Student: This site on pierisin's ricin B-type lectin domain is mostly loops, with polar and charged side chains scattered among a few nonpolar ones. How can a helical minibinder cover the greasy spots while satisfying their polar neighbours?

The target: FRPIMDGDYNIFNLDLPNQVVDFSNQPDLLVHGHEFCDNENQTWHFTYNSTYHAYKIWSGRKSNLLLTWDSNATSKEMVVRAYTESRSKNQYWRIEQTGSKSYKLRNLENSNMILGLTNVSTSYGGLNLMVQDDSNGNSNLHSDWDIK

The starting binder, 94 residues long: MDIGEVRQLRALLQQAVESPDRKKYLERASRKAQEILDAVSGSDSALAVQLSKRLKHIVRVLIHSRNADNDQEALDVAQYAIKKVDEIIALLEQ

The predicted pose of the binder on its target:
């Protein structure tokens, strides 16, 4: 099932107002939540892979970088970054439509791991974006998104 | 893994900070970081696994730096990478 046509979108959080997935454009390549300001940092290009039934999600700011669950991060292993393309499944996302304009993004490396936003600030003035097991009792993970 | 290899990586990054030909030294640093990563990846020890994770991130950052939009962005990457390399050196010295 392919709920999203290839193209350029913003990824809006449905629970935290005016928050989108944003490439921080900092040297550590962190991706975080940020107030919507409709710039290239907040634009993402979706391309579907029919073999995996999953999407690569390319940064609009740096078109060779992909939304990536950095499963090799030293703390908690939940960090999201924009990295150059590899063959790793952690750069593929299955999009599950949960309503007419509501989606979950599941990482192909582990389908229990969903993209979510917390209300915890980053060092760059955004909100912490993470991949986390959706069966955990984490009440602060806001994992419903509108892709438009 | 030889801590001297990591210190050589740091030296290349320091040259990237100081040199007007910054991208040249970032490119050499990227290759050196990959060499160290490859050497470490042959071991399953807990230390080797942690070092591999840190080096993978450094390599990904340095590969991206080849496409820096301006000199300041390249400088910021070099300085960030030194910080991450210094964390590795501190880990190896404990």
């Amino acid at each position: 099932f392919r709920p999203i046509m290839d193209g350029d979108y913003n990824i809006f959080n449905l629970d935290l107002p005016n928050q989108v997935v944003d490439f921080s454009n900092q040297p550590d390549l962190l991706v975080h939540g940020h107030e919507f300001c409709d710039n290239e940092n907040q634009t993402w290009h979706f391309t579907y892979n029919s073999t995996y039934h999953a999407y690569k999600i390319w940064s609009g700011r740096k078109s060779n970088l992909l939304l990536t669950w950095d499963s090799n991060a030293t703390s908690k292993e939940m960090v999201v970054r924009a990295y150059t393309e590899s063959r790793s499944k952690n750069q593929y996302w299955r999009i599950e439509q949960t309503g007419s304009k509501s989606y979950k993004l599941r990482n192909l490396e582990n389908s229990n791991m969903i993209l979510g936003l917390t209300n915890v600030s980053t060092s760059y003035g955004g909100l912490n974006l993470m991949v986390q097991d959706d069966s955990n009792g984490n009440s602060n993970l806001h994992s419903d998104w509108d892709i438009k | 893994m030889d801590i001297g290899e990591v210190r050589q990586l740091r030296a290349l990054l320091q040259q990237a900070v100081e040199s007007p030909d910054r991208k040249k030294y970032l490119e050499r640093a990227s290759r050196k970081a990959q060499e160290i990563l490859d050497a470490v990846s042959g071991s399953d020890s807990a230390l080797a696994v942690q070092l591999s994770k840190r080096l993978k991130h450094i390599v990904r950052v340095l590969i991206h730096s080849r496409n820096a939009d301006n000199d300041q962005e390249a400088l910021d990457v070099a300085q960030y990478a030194i910080k991450k390399v210094d964390e590795i050196i501190a880990l190896l010295e404990q």

Tutor: Burying a polar group costs it its water, so it generally needs a new partner. The binder approaches with its third and fourth helices and the loop between them. All structures and binding effects here are computed predictions, not laboratory measurements. Each mutant is compared with the baseline, the best design so far.

Student: What about V61S+V77I? Binder Val61, on helix 3, rests on target Leu29, while Val77, on helix 4, grazes target Pro27.

Tutor: Predicted affinity decreases sharply, and no reliable complex emerges. Serine may be too small and polar against leucine, though the two mutations cannot be separated here.

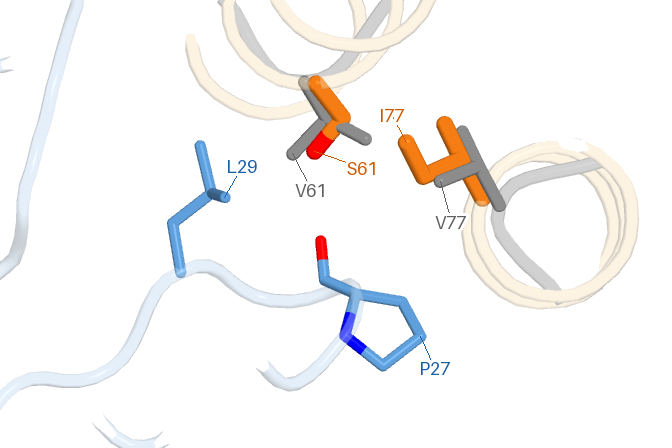
V61S+V77I near target Pro27 and Leu29, with old side chains gray, new ones orange and target residues blue. Only one of the repeated predictions is pictured each time, with dashes for its possible hydrogen bonds; the description keeps to bonds found in a majority of the models.

Student: And H64S+Y80H? Binder His64, on helix 3, lies against target Leu29, Lys62 and Leu65. Binder Tyr80, on helix 4, covers target Pro27 and Asp28.

Tutor: There is a large decrease in predicted affinity, with no dependable pose. Both side chains shrink, plausibly leaving too little surface against the target's loops.

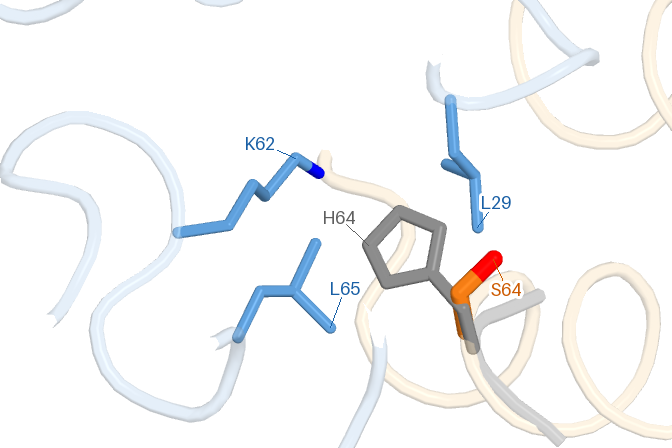
H64S beside target Leu29, Lys62 and Leu65.

Student: H57L+Y80K changes that tyrosine along with binder His57, on helix 3, which touches target Asp28, Arg81 and Tyr83 and hydrogen-bonds to the last.

Tutor: Predicted affinity decreases steeply, and the binder's placement becomes uncertain. Leucine cannot make that hydrogen bond, and lysine offers proline no ring to lie against. Either could matter.

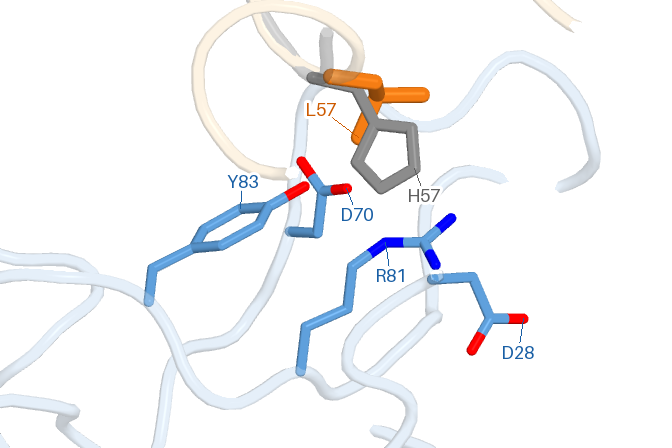
H57L among target Asp28, Arg81 and Tyr83.

Student: In I63H+Y80F, the tyrosine over target Pro27 and Asp28 changes with binder Ile63, which contacts target Thr84 from helix 3.

Tutor: The docking is unresolved, and predicted affinity decreases greatly. Phenylalanine keeps the ring, so perhaps the hydroxyl matters, or histidine fits threonine less well than isoleucine does.

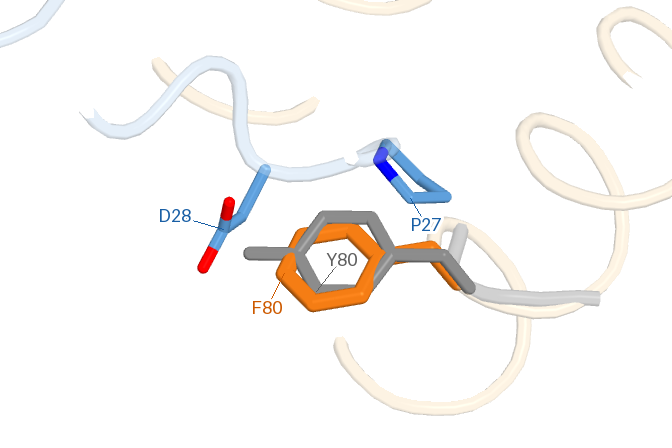
Y80F beside target Pro27 and Asp28.

Student: How does K53Q+Y80H fare? Binder Lys53, on helix 3, leans on target Asn72, and Tyr80 again starts over target Pro27 and Asp28.

Tutor: Predicted affinity decreases. Binder Gln53 keeps target Asn72 and, like binder Val49, reaches target Thr74. His80 retains the tyrosine's partners. The contacts don't explain the decline, but Y80H evidently permits a pose, casting some suspicion on H64S earlier.

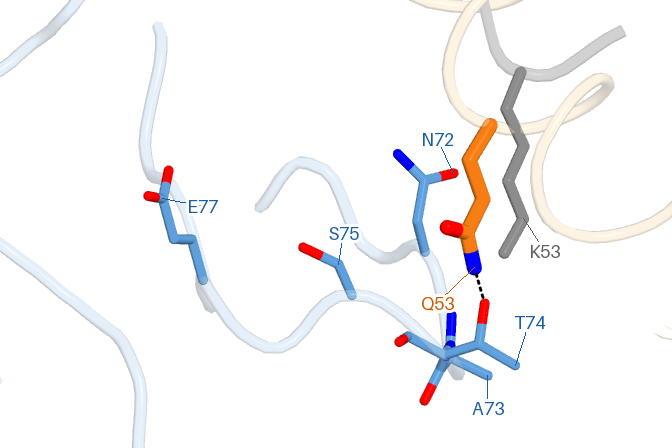
K53Q near target Asn72 and Thr74.

Student: What if those same residues, facing target Asn72 and the Pro27 loop, change through K53R+Y80F?

Tutor: This brings a large decrease in predicted affinity and no trustworthy arrangement. The positive charge and aromatic ring both survive, so arginine's bulk or the missing hydroxyl may be responsible.

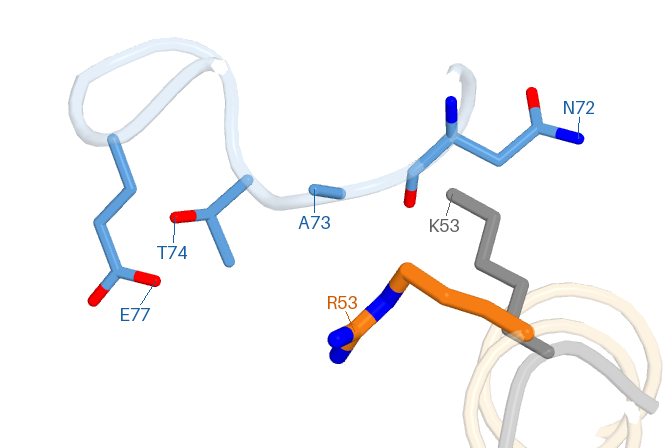
K53R near target Asn72 and Thr74.

Student: E73I+D76N alters helix 4, where binder Glu73 forms a salt bridge with target Lys62 and Asp76 just brushes target Pro27.

Tutor: Predicted affinity decreases heavily, without a settled pose. Removing two negative charges might weaken attraction to the target's basic loop, but that doesn't show either acid is essential.

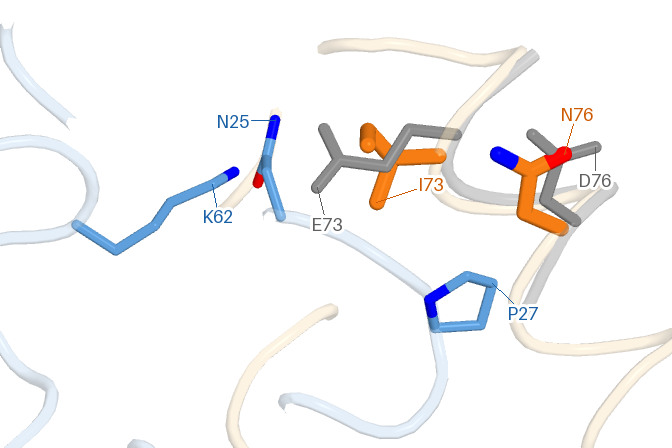
E73I+D76N near target Asn25, Pro27 and Lys62.

Student: H57Y+H64D replaces both interface histidines, one bonded to target Tyr83, the other against target Leu29, Lys62 and Leu65.

Tutor: No credible complex forms, and predicted affinity decreases markedly. Tyrosine may crowd its neighbours, while aspartate would put a charge against leucines.

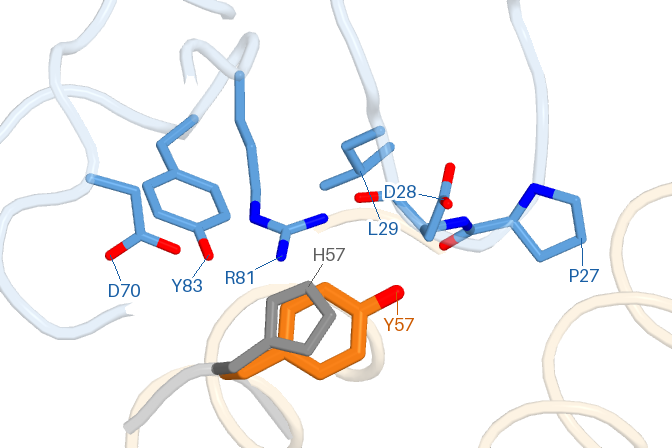
H57Y among target Asp28, Arg81 and Tyr83.

Student: Consider R60F+Y80F. Binder Arg60, on helix 3, lies along target Tyr83 and hydrogen-bonds to the backbone of target Thr84; Tyr80 covers the Pro27 loop.

Tutor: Predicted affinity decreases sharply, with the pose undetermined. Phenylalanine cannot supply that backbone bond. Every mutant so far with Y80F also loses its pose, which is suggestive, although it never appears alone.

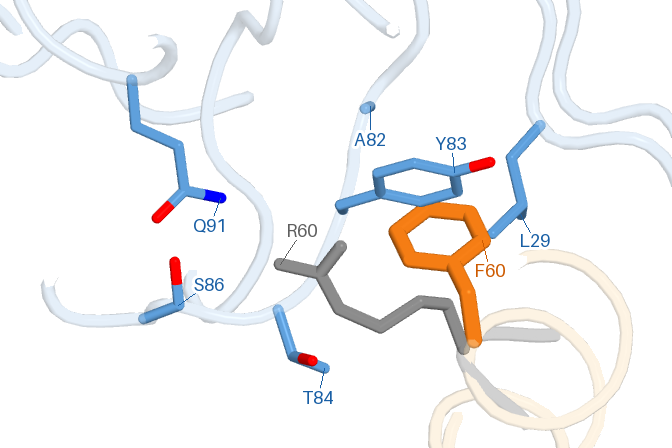
R60F near target Tyr83 and Thr84.

Student: K56Q+R60Q changes that arginine at target Tyr83 and Thr84, plus binder Lys56, which skims target Asn72 from helix 3.

Tutor: Predicted affinity increases, and both mutations enter the baseline. Binder Gln56 hydrogen-bonds to target Asn72. Gln60 touches target Tyr83 and Thr84, bonding to both the threonine's backbone and its side chain. Binder Val77 settles onto target Pro27, while His57 stops packing against target Tyr83 and His64 leaves target Leu65. Amides can both donate and accept hydrogen bonds, which probably suits these neutral polar partners.

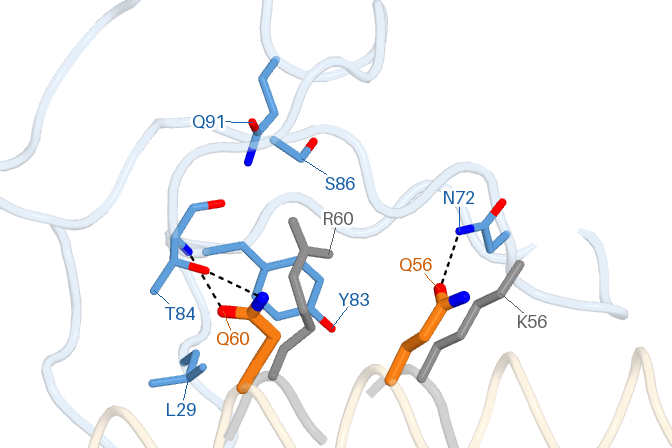
K56Q+R60Q with target Asn72, Tyr83 and Thr84.

Student: Then Q60S+H64D? Binder Gln60 holds target Tyr83 and Thr84, and His64 now rests on target Leu29.

Tutor: Predicted affinity decreases greatly, leaving no convincing pose. Serine is probably too short to reproduce glutamine's bonds, and aspartate again brings charge next to leucine.

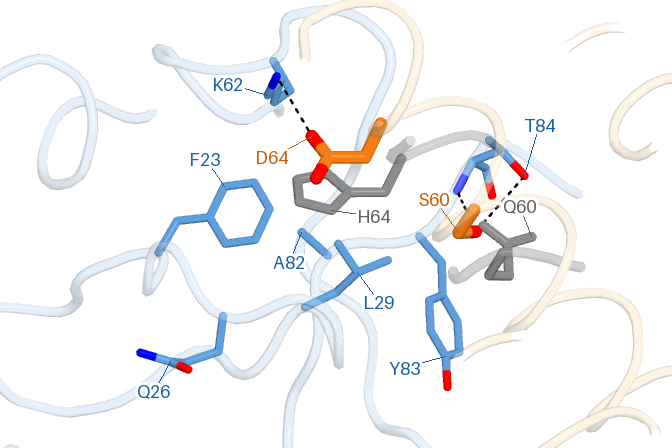
Q60S+H64D near target Leu29, Tyr83 and Thr84.

Student: What does H64N+V77I do? Binder His64 touches target Leu29, and Val77 touches target Pro27.

Tutor: It increases predicted affinity and becomes the baseline. Both replacements keep those partners, although target Lys62 loses its salt bridge to binder Asp69 and its backbone hydrogen bond with binder Asn67. Isoleucine's extra carbon may cover the proline better, but the contacts offer no clear explanation. V77I's success here makes V61S the likelier problem earlier.

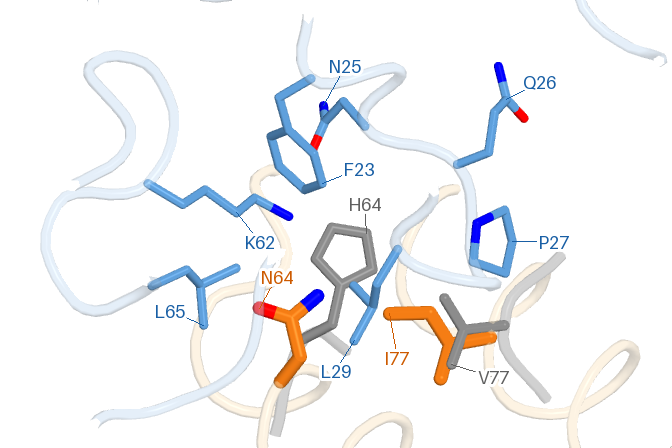
H64N+V77I near target Pro27 and Leu29.

Student: N64H+E73A restores the histidine where binder Asn64 meets target Leu29, and removes the salt bridge from binder Glu73 to target Lys62.

Tutor: Predicted affinity increases, so this is the new baseline. Binder His64 now contacts target Asn25, Pro27 and Leu29 and hydrogen-bonds to the backbone of target Gln26. Ala73 has no lasting contact. Binder Asp69 and Asn67 regain target Lys62; Asp69 also bonds to target Asn25, while Asn67 loses a bond to the target's own Asn64.

This histidine lacked those extra contacts before, so the changes at binder positions 73 and 77 may let it sit differently. The Glu73 salt bridge appears dispensable here.

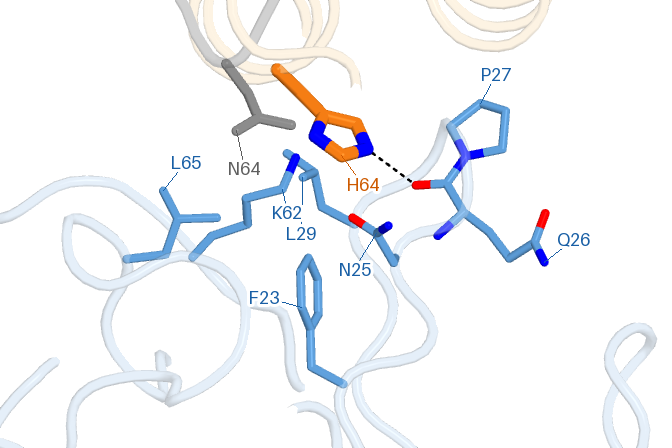
N64H among target Asn25, Gln26, Pro27 and Leu29.

Student: And Q50N+Q60R? Binder Gln50, on helix 3, has no persistent target contact, while Gln60 bonds twice to target Thr84.

Tutor: Predicted affinity decreases substantially. Binder Asn50 stays out of contact. Arg60 keeps target Tyr83 and the Thr84 backbone bond but loses the side-chain bond. Binder His64 trades target Asn25, Gln26 and Pro27 for Lys62, while binder Lys53 gains target Thr74 and Val61 regains target Leu29. The longer arginine probably shifts the helix, though Q50N could contribute.

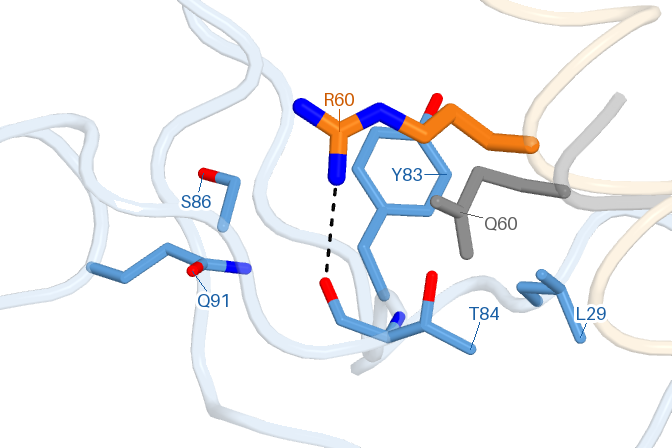
Q60R near target Tyr83 and Thr84.

Student: Q60K+Y80R replaces the binder's glutamine at target Thr84 and its tyrosine over target Pro27 and Asp28.

Tutor: A large decrease in predicted affinity follows, with no reliable docking. Lysine cannot accept a hydrogen bond as glutamine can, and arginine may cover proline poorly despite the aspartate nearby.

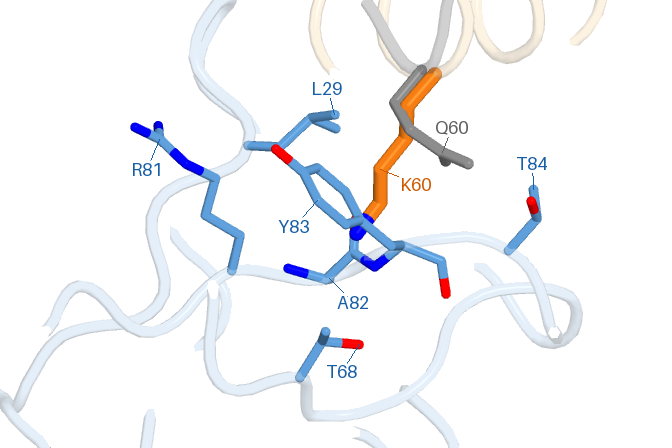
Q60K near target Tyr83 and Thr84.

Student: How about H64L+D69E? Binder His64 nestles against the target's Asn25 to Leu29 stretch. Asp69, in the binder's loop, bonds to target Asn25 and pairs with target Arg61 and Lys62.

Tutor: Predicted affinity decreases steeply. Binder Leu64 touches target Leu29 and Lys62 but loses Asn25, Pro27 and the Gln26 backbone bond. Glu69 keeps target Asn25 and Arg61 but drops the Lys62 salt bridge. Nonpolar bulk seems a poor substitute for histidine, and the longer acid may be misaligned.

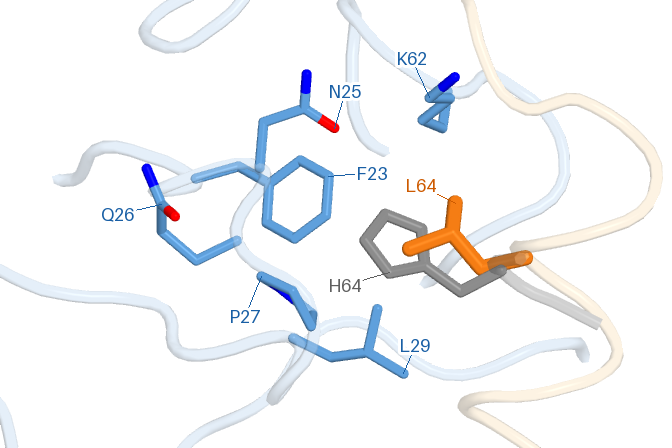
H64L among target Gln26, Pro27, Leu29 and Lys62.

Student: Which design comes out best overall?

Tutor: The one carrying K56Q+R60Q+E73A+V77I. Its predicted affinity is far above the start's, and its modelled interface is confident.

Its sequence: MDIGEVRQLRALLQQAVESPDRKKYLERASRKAQEILDAVSGSDSALAVQLSKRLQHIVQVLIHSRNADNDQAALDIAQYAIKKVDEIIALLEQ

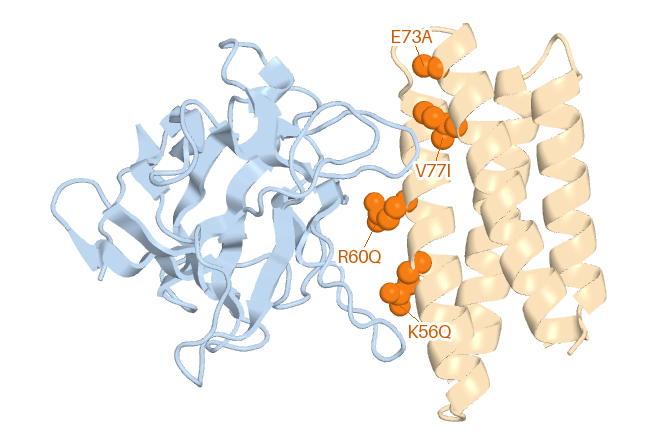
The final complex, with the target pale blue, the binder pale orange and side chains that differ from the start as orange spheres.

Student: So what does this target want from a binder?

Tutor: The predictions favor hydrogen-bonding side chains of the right reach along helix 3: histidine at 57 for target Asp28, Arg81 and Tyr83, glutamine at 60 for target Thr84, and histidine at 64 for the target's Asn25 to Leu29 loop, though asparagine is tolerated there. Binder Lys53 meets target Ser71 and Asn72, while Gln56's bond does not persist in the final model.

They also favor nonpolar cover, with binder Ile63 on target Thr84 and Ile77 and Tyr80 on target Pro27. Binder Asp69 supplies a short acid for target Arg61 and Lys62, supported by Asn67's backbone bond, and position 73 can be small.

They argue against positive charge, serine or phenylalanine at binder position 60, serine at 61, aspartate, serine or leucine at 64, and replacing His57 or Tyr80. Since the mutations come in pairs, each of these preferences remains an inference.